Side-chain swaps in a minibinder against a Caballeronia sensor kinase

Target, a periplasmic sensor hybrid histidine kinase from Caballeronia (possibly a single domain): MHDLHGVSVLLVEDESSIAMLMEDMLELLGCNVADCASTLEDACARAQSGSFDVAILDVNLGGHPVYPAAAILREREIPFVFSTGYGHGGVSNEYQGVTILAKPFAMVDLERAVISALASRR

Starting binder, 72 residues: MSIVEEVRERYREFVREFGLSREEKEELRRKFERFMEELEEKLRKEGEEAARSFAEMAVQFLELFLARRARR

Predicted starting complex, target first:
Amino acid sequence: MHDLHGVSVLLVEDESSIAMLMEDMLELLGCNVADCASTLEDACARAQSGSFDVAILDVNLGGHPVYPAAAILREREIPFVFSTGYGHGGVSNEYQGVTILAKPFAMVDLERAVISALASRR
Amino acid sequence: MSIVEEVRERYREFVREFGLSREEKEELRRKFERFMEELEEKLRKEGEEAARSFAEMAVQFLELFLARRARR
Repeated sequence: MHDLHGVSVLLVEDESSIAMLMEDMLELLGCNVADCASTLEDACARAQSGSFDVAILDVNLGGHPVYPAAAILREREIPFVFSTGYGHGGVSNEYQGVTILAKPFAMVDLERAVISALASRR
Repeated sequence: MSIVEEVRERYREFVREFGLSREEKEELRRKFERFMEELEEKLRKEGEEAARSFAEMAVQFLELFLARRARR
């Protein structure tokens, strides 16, 4: 839990209630949710100009894949985790090796995913 | 029992079981109704399996509510 203290997170999630839950989880883990985006357009804007240590990206934003935002983060060398829905669809092979957090998940799963993503930036 | 009713019953049990302040009840109610709106929409648009996954996430909201109280 102390390992994530002060970690700044971009959260990309189109379901506001899930975003709220994940913010609560992250805050209990000691993270700071720097920004939250619910659309692909906002996600790309935040990915391009925002300041944060790691991002959590819902793969499907209201029917739009999150990959344009993921591409921006990759160019900036900012680590990220994909979050997928129940009965999960695959993540593009282009992002093979990226940590996947399948819904539903517990706070410990979220913690492990963020730790893994941060470790991979080295 | 429908997944919507299952979640509403869990919420009512939670409120009965814990002595929440007026402010805590209002905060909890706002968050819960937001979850319920999205649960009902997910059920309508994506079916019961997707809604049950969403509901599993939503139940954790209640437990986290207690955890945040204890941390204060």

The binder's second and third helices lay against a helical face of the target, where Ile18, Met20, Leu21, Met25 and Leu28 offered nonpolar surface beside Ser17 and Asp24. Target loops contributed Glu15, Pro104 and Phe105. All structures and binding effects described here were computed, not measured. Each variant was compared with the reference, the best design up to that point, and every swap refers to the binder.

The first variant combined Met57Ala and Leu64Met in the third helix. Met57 had rested against target Ile18, Leu21, Pro104 and Phe105, and Leu64 against Leu21 and Met25. The pair was predicted to make the design bind worse and was dropped. Ala57 only grazed the target, and Met64 retained just Leu21. Losing methionine's long nonpolar reach was a likely cause, although the swaps were not separated.

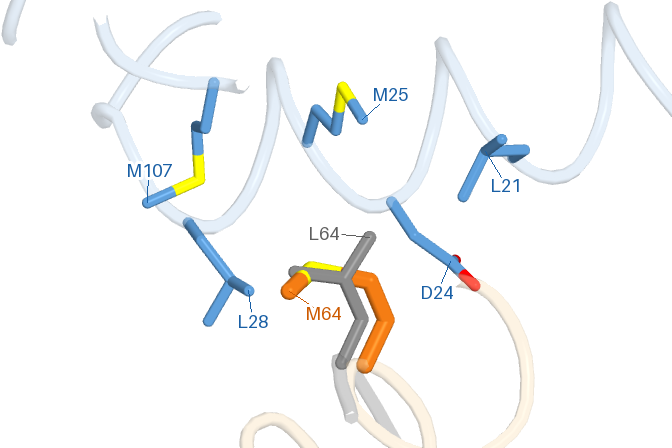
Leu64Met near target Leu21, Met25 and Leu28, with the old side chain gray, the new one orange and target residues blue. Here and below, any dashes link polar atoms that lie close in one sampled model; a bond that most other predictions lack is treated as absent in the text.

Glu17Arg reversed a charge in the first helix, at a position with no steady target contact. Under this swap the modelled interface became stronger, and the variant became the reference. Arg17 also stayed clear of the target. Binder Ala67 newly met target Leu28, but the contacts did not really explain the gain.

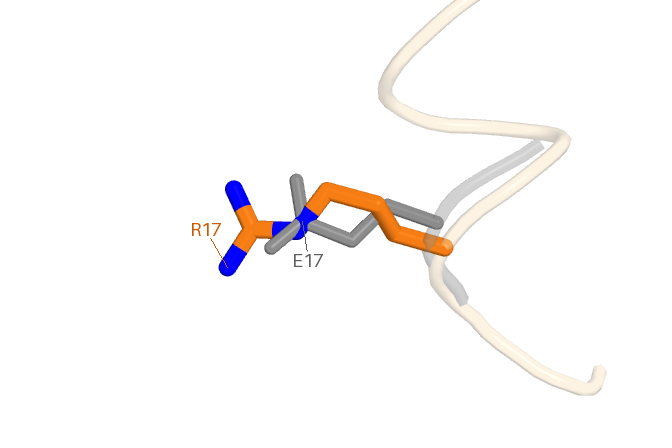
Glu17Arg, with no target residue close enough to be drawn.

Met57Ile was next paired with Gln60Tyr. Met57 had spanned target Ile18, Leu21, Met22 and Lys103 through Phe105, while Gln60 hydrogen-bonded to the Phe105 backbone. Predicted binding worsened greatly, and the reference stood. Ile57 reached only Ile18 and Lys103, and Tyr60 leaned on Pro104 and Phe105 without the hydrogen bond. Binder Arg68 also lost its salt bridge to target Asp24. The shorter, branched isoleucine probably filled methionine's space poorly, though either swap could have contributed.

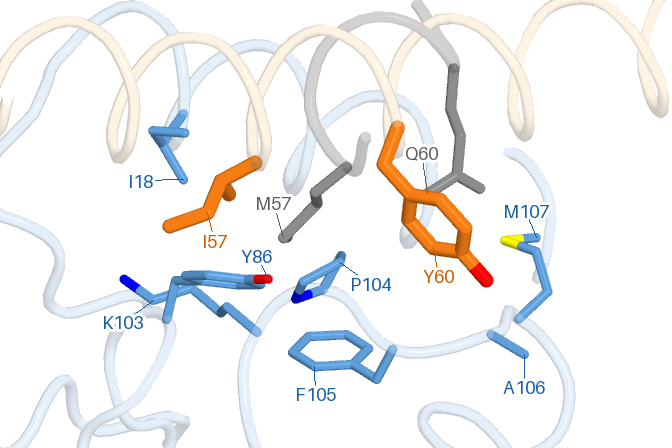
Met57Ile and Gln60Tyr near target Ile18, Pro104 and Phe105.

Glu38Phe replaced a second-helix residue that hydrogen-bonded to target Ser16 and Ser17. The binder ended up with weaker computed binding, and the swap was discarded. Phe38 lay against Glu15 and Ile18, and binder Lys42 lost its salt bridge to Glu15. The bulky ring apparently disturbed that charge pair while giving up the serine bonds.

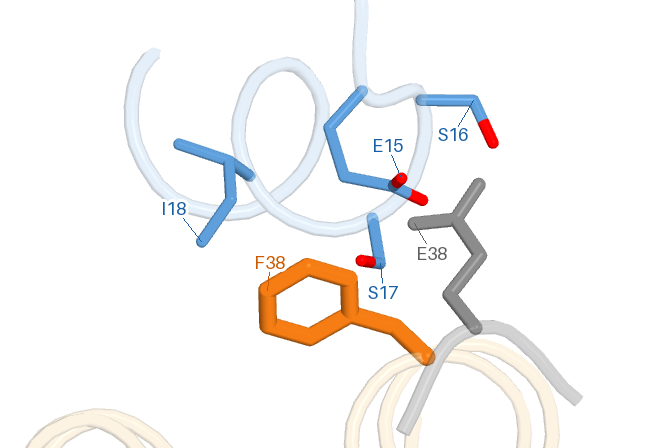
Glu38Phe beside target Glu15, Ser16, Ser17 and Ile18.

Lys31Gly removed a second-helix side chain that only brushed target Met20 and Asp24. With glycine introduced, predicted affinity fell, so lysine stayed. Gly31 still grazed Met20, while binder Gln60 lost its hydrogen bond and Arg68 its salt bridge to target Glu27. Glycine may have loosened the helix, since little direct contact was at stake.

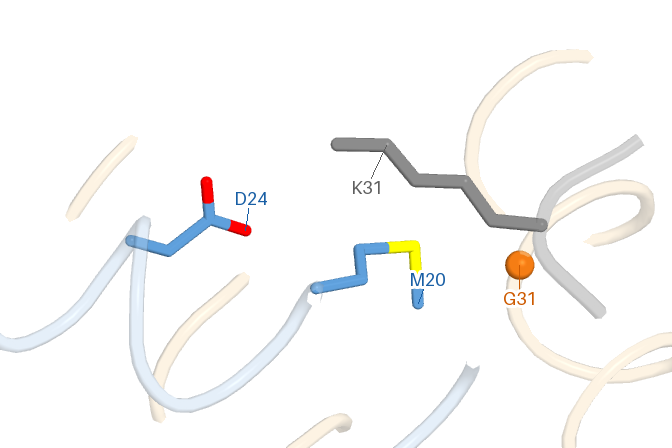
Lys31Gly near target Met20 and Asp24.

Leu64Glu and Arg71Ala came together in the third helix. Leu64 had touched target Leu21, Met25 and Leu28, and Arg71 had touched Leu28. The design was predicted to bind about as before, and the reference was unchanged. The binder shifted, placing Glu64 against Leu28 and Met107 and leaving Ala71 without a steady partner. Binder Phe35 and Phe54 gained target Leu21, perhaps offsetting the loss of Glu38's bonds to Ser17.

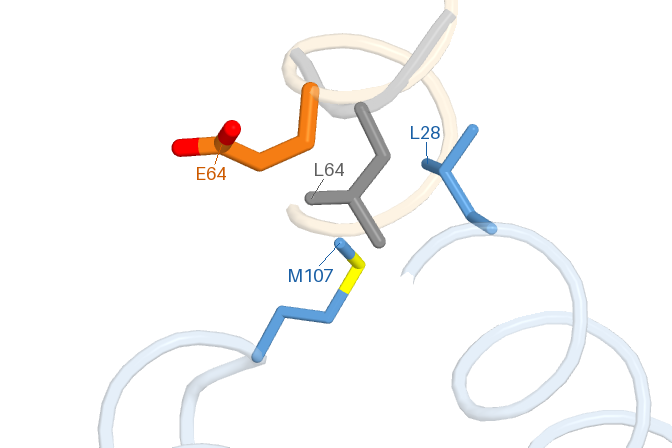
Leu64Glu near target Leu28 and Met107, with the old binder laid onto the new pose.

Phe35Asn exchanged a second-helix ring, then in slight contact with target Ser17, for a small polar group. The modelled interface became much weaker, and the swap was rejected. In a shifted pose, Asn35 hardly reached Leu21, binder Met57 left target Ile18, and Glu38 and Gln60 lost their bonds to the target backbone. The ring may have supported the binder's own packing more than its sparse target contact suggested.

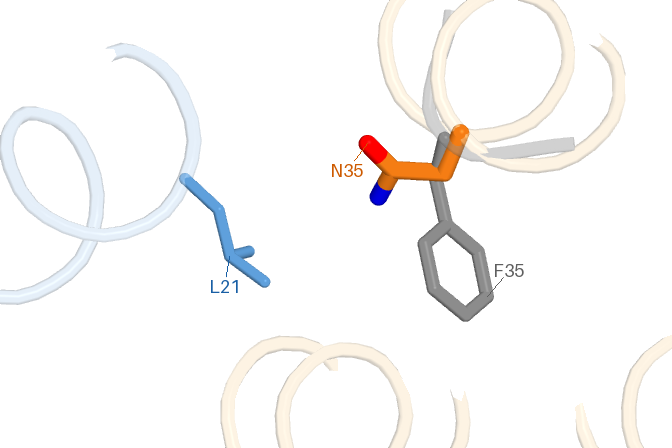
Phe35Asn near target Leu21, with the old binder laid onto the new pose.

Ser53Leu was combined with Met57Ile. Ser53, in the third helix, had touched target Tyr86, and Met57 had linked the target helix to the Pro104 loop. Computed binding worsened sharply, and neither swap was kept. Leu53 still met Tyr86, but Ile57 held only Ile18, and binder Glu56 lost Pro104. The recurring loss of reach implicated position 57, without isolating it.

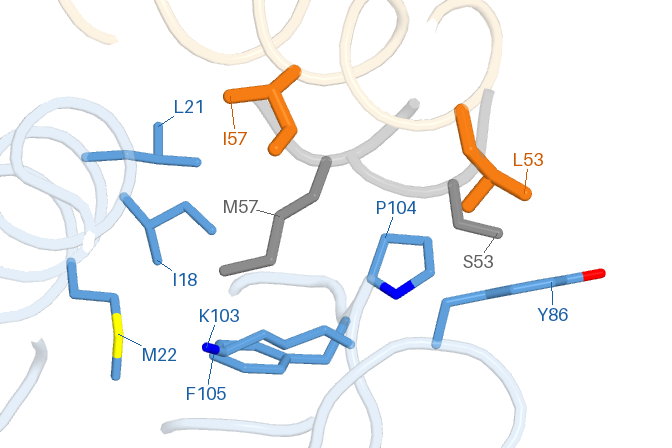
Ser53Leu and Met57Ile near target Ile18, Tyr86, Pro104 and Phe105.

Glu38Ile and Phe54Glu altered both contacting helices. Glu38 had bonded to target Ser16 and Ser17, and Phe54 had covered Glu15 and Ile18. The binder ended up far worse in the prediction, and the pair was set aside. No reliable bound arrangement emerged, so new contacts could not be read. One plausible problem was a carboxylate placed beside acidic Glu15 and nonpolar Ile18.

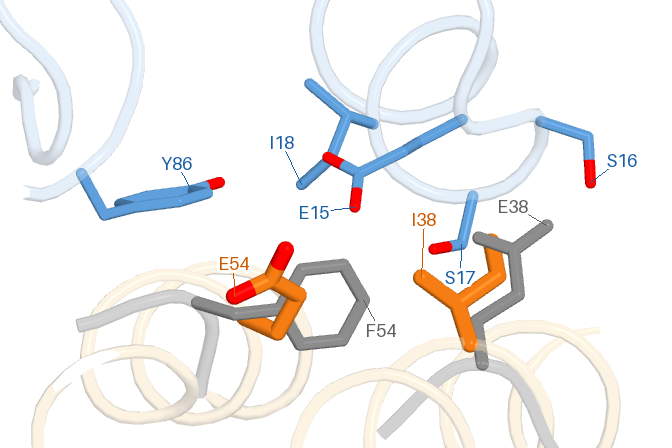
Glu38Ile and Phe54Glu near target Glu15, Ser17 and Ile18, with the variant laid onto the earlier design's pose.

Lys31Phe and Lys42Arg changed two second-helix lysines, the former skimming target Met20 and Asp24, the latter salt-bridged to Glu15. With both introduced, expected affinity fell steeply, and the reference remained. The binder's placement was again too uncertain to interpret. Phenylalanine removed a positive charge near Asp24, but the loss could not be assigned to either swap.

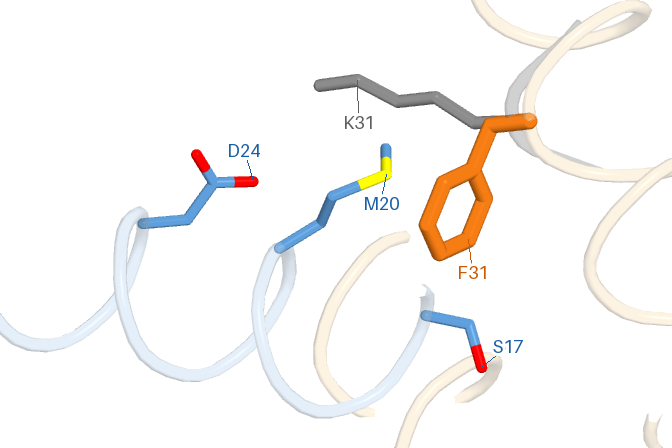
Lys31Phe near target Ser17, Met20 and Asp24, with the variant laid onto the earlier design's pose.

Lys42Arg was then paired with Phe54Thr, changing the binder's salt bridge to target Glu15 and its ring over Glu15 and Ile18. These swaps were predicted to make it bind far worse and were not retained. Arg42 preserved the bridge and Thr54 hydrogen-bonded to Glu15, but position 54 no longer covered Ile18, and binder Glu38 sat near the like-charged Glu15. Lost aromatic packing seemed the likelier cause, though arginine was not cleared.

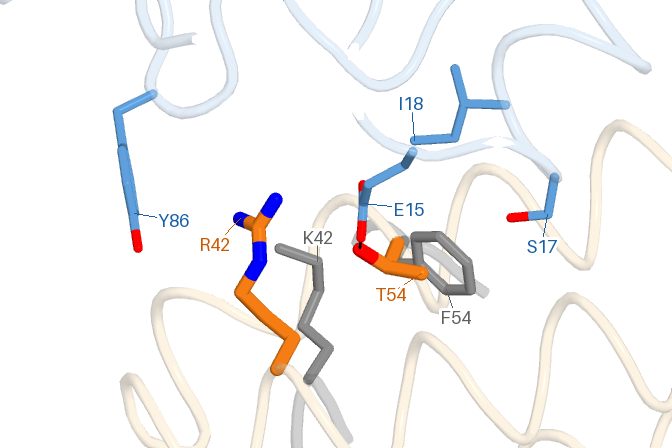
Lys42Arg and Phe54Thr near target Glu15, Ser17 and Ile18.

Glu38Leu and Gln60Ser replaced the residues that hydrogen-bonded to target Ser16 and Ser17 and to the Phe105 backbone, respectively. Under this pair the computed interface became stronger, giving a new reference. The binder shifted, with Leu38 against Ser17 and Met20, and Ser60 touching Ala106 and bonding to the Met107 backbone. Binder Phe35 and Phe54 gained target Leu21, while Leu64 left Leu21 and Met25. Leucine plausibly suited nonpolar Met20 and the short serine allowed a close approach to the loop, but neither earned the credit alone.

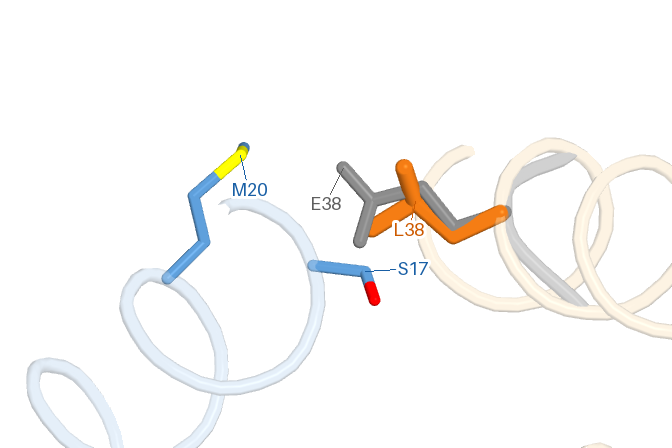
Glu38Leu near target Ser17 and Met20, with the old binder laid onto the new pose.

Glu56Ala was combined with Leu64Glu in the third helix. Glu56 had touched target Pro104, and Leu64 now lay against Leu28 and Met107. Predicted binding improved, and both swaps were carried forward. The new residues kept the same partners, so the contacts gave no clear explanation. Alanine may have suited the nonpolar proline, while glutamate's methylene groups could stand in for leucine. Leu64Glu had earlier appeared in a neutral pair, so its own benefit remained uncertain.

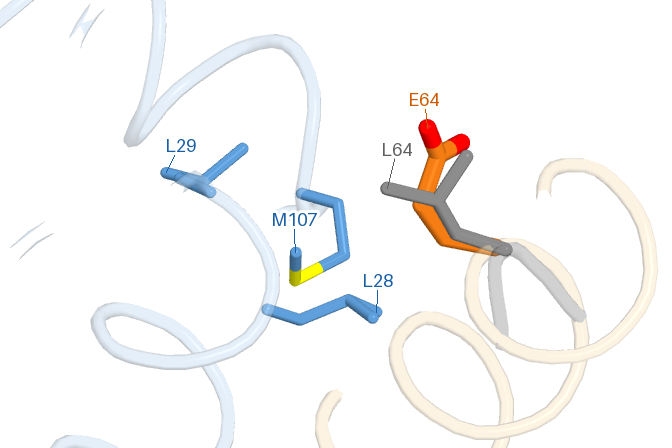
Leu64Glu near target Leu28, Leu29 and Met107.

Ala58Val enlarged a third-helix residue resting on target Leu21. The binder ended up with better modelled binding, and this variant became the reference. Val58 stayed on Leu21 as binder Met57 left it, and Phe35 gained contact with target Asp24. The extra methyl groups probably filled the space over Leu21 more snugly.

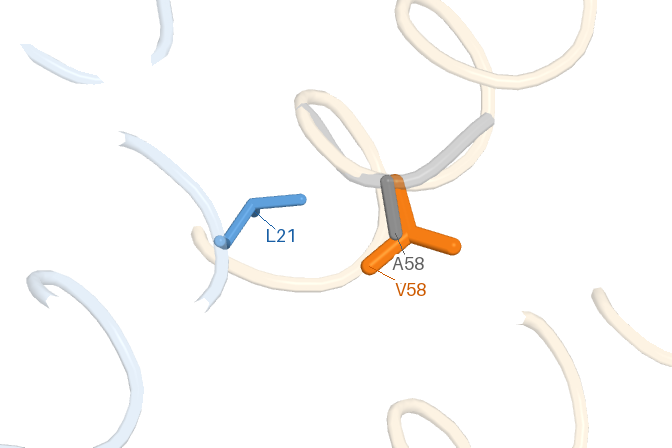
Ala58Val against target Leu21.

Glu46Arg reversed a second-helix charge that sat close to the likewise negative target Glu15. With arginine introduced, predicted affinity held about steady, and the swap was not adopted. Arg46 formed a salt bridge with Glu15, and binder Lys42 gained a hydrogen bond to target Ser17. A further charge pair may have added little where Lys42 already served as a partner and water could compete.

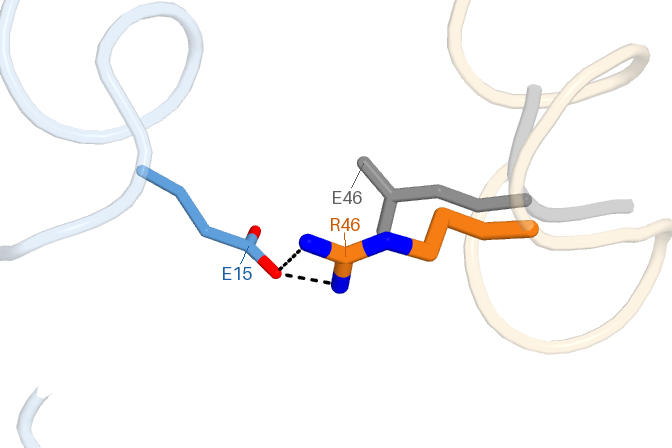
Glu46Arg beside target Glu15.

Phe35Arg replaced the ring that now lay against target Leu21 and Asp24. The swap was predicted to make the design bind far worse, so phenylalanine stayed. Arg35 formed a salt bridge with Asp24 but lost Leu21. Together with the asparagine result, this suggested that the position needed nonpolar bulk, which a charge pair could not replace.

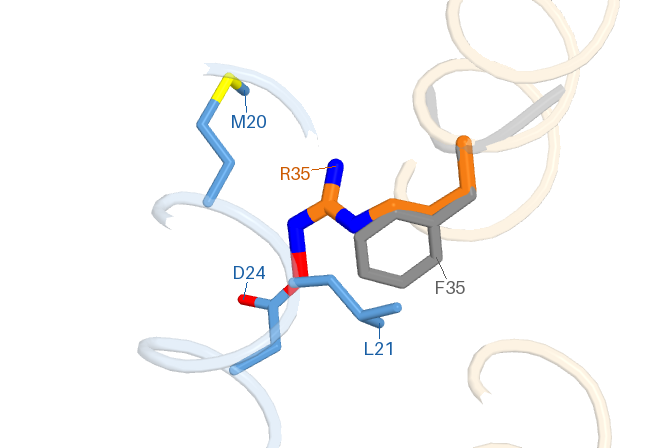
Phe35Arg near target Met20, Leu21 and Asp24.

Glu40Asp shortened a second-helix side chain with no steady target contact. The modelled interface became neither clearly stronger nor weaker, and the reference was retained. Asp40 also made no lasting contact, consistent with a conservative change away from the interface.

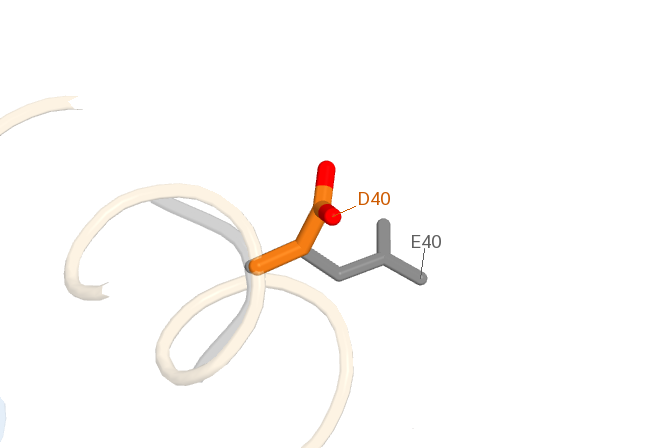
Glu40Asp, with no target residue near enough to be shown.

The best design overall carried Glu17Arg, Glu38Leu, Glu56Ala, Ala58Val, Gln60Ser and Leu64Glu. It was predicted to bind far better than the starting binder, with a confidently modelled interface.

Final binder: MSIVEEVRERYREFVRRFGLSREEKEELRRKFERFMELLEEKLRKEGEEAARSFAAMVVSFLEEFLARRARR

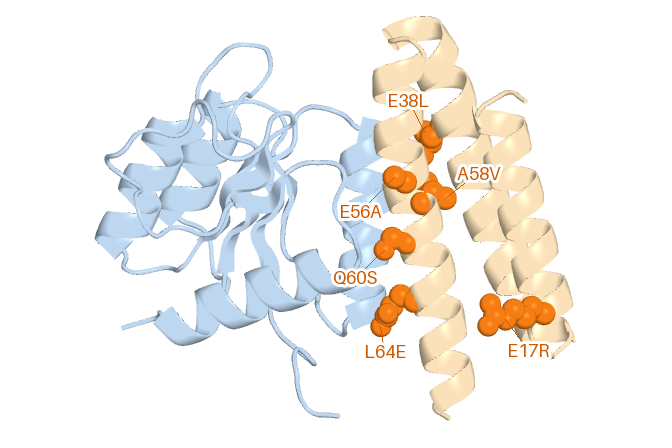
The whole final complex, with the target pale blue, the binder pale orange and side chains that differ from the start as orange spheres.

The predictions favored nonpolar cover of the target helix, with binder Phe35, Phe54 and Val58 around target Leu21, Phe54 also on Ile18, and Leu38 on Met20. Binder Phe61 and Phe65, never varied, extended this cover to target Leu28. Along the target loop, the favored design placed a long, flexible Met57 against Pro104 and Phe105, a small Ala56 on Pro104, and a short hydrogen-bonding Ser60 at the Met107 backbone. Binder Lys31 and Lys42 paired with target Asp24 and Glu15, and position 64 tolerated glutamate.

The clearest changes to avoid, each tested alone, were asparagine or arginine at binder position 35, phenylalanine at 38 and glycine at 31. Shorter residues at 57, polar residues at 54 and arginine at 42 were also disfavored, though only in paired swaps. Overall, the predictions favored well-fitted nonpolar packing over additional salt bridges.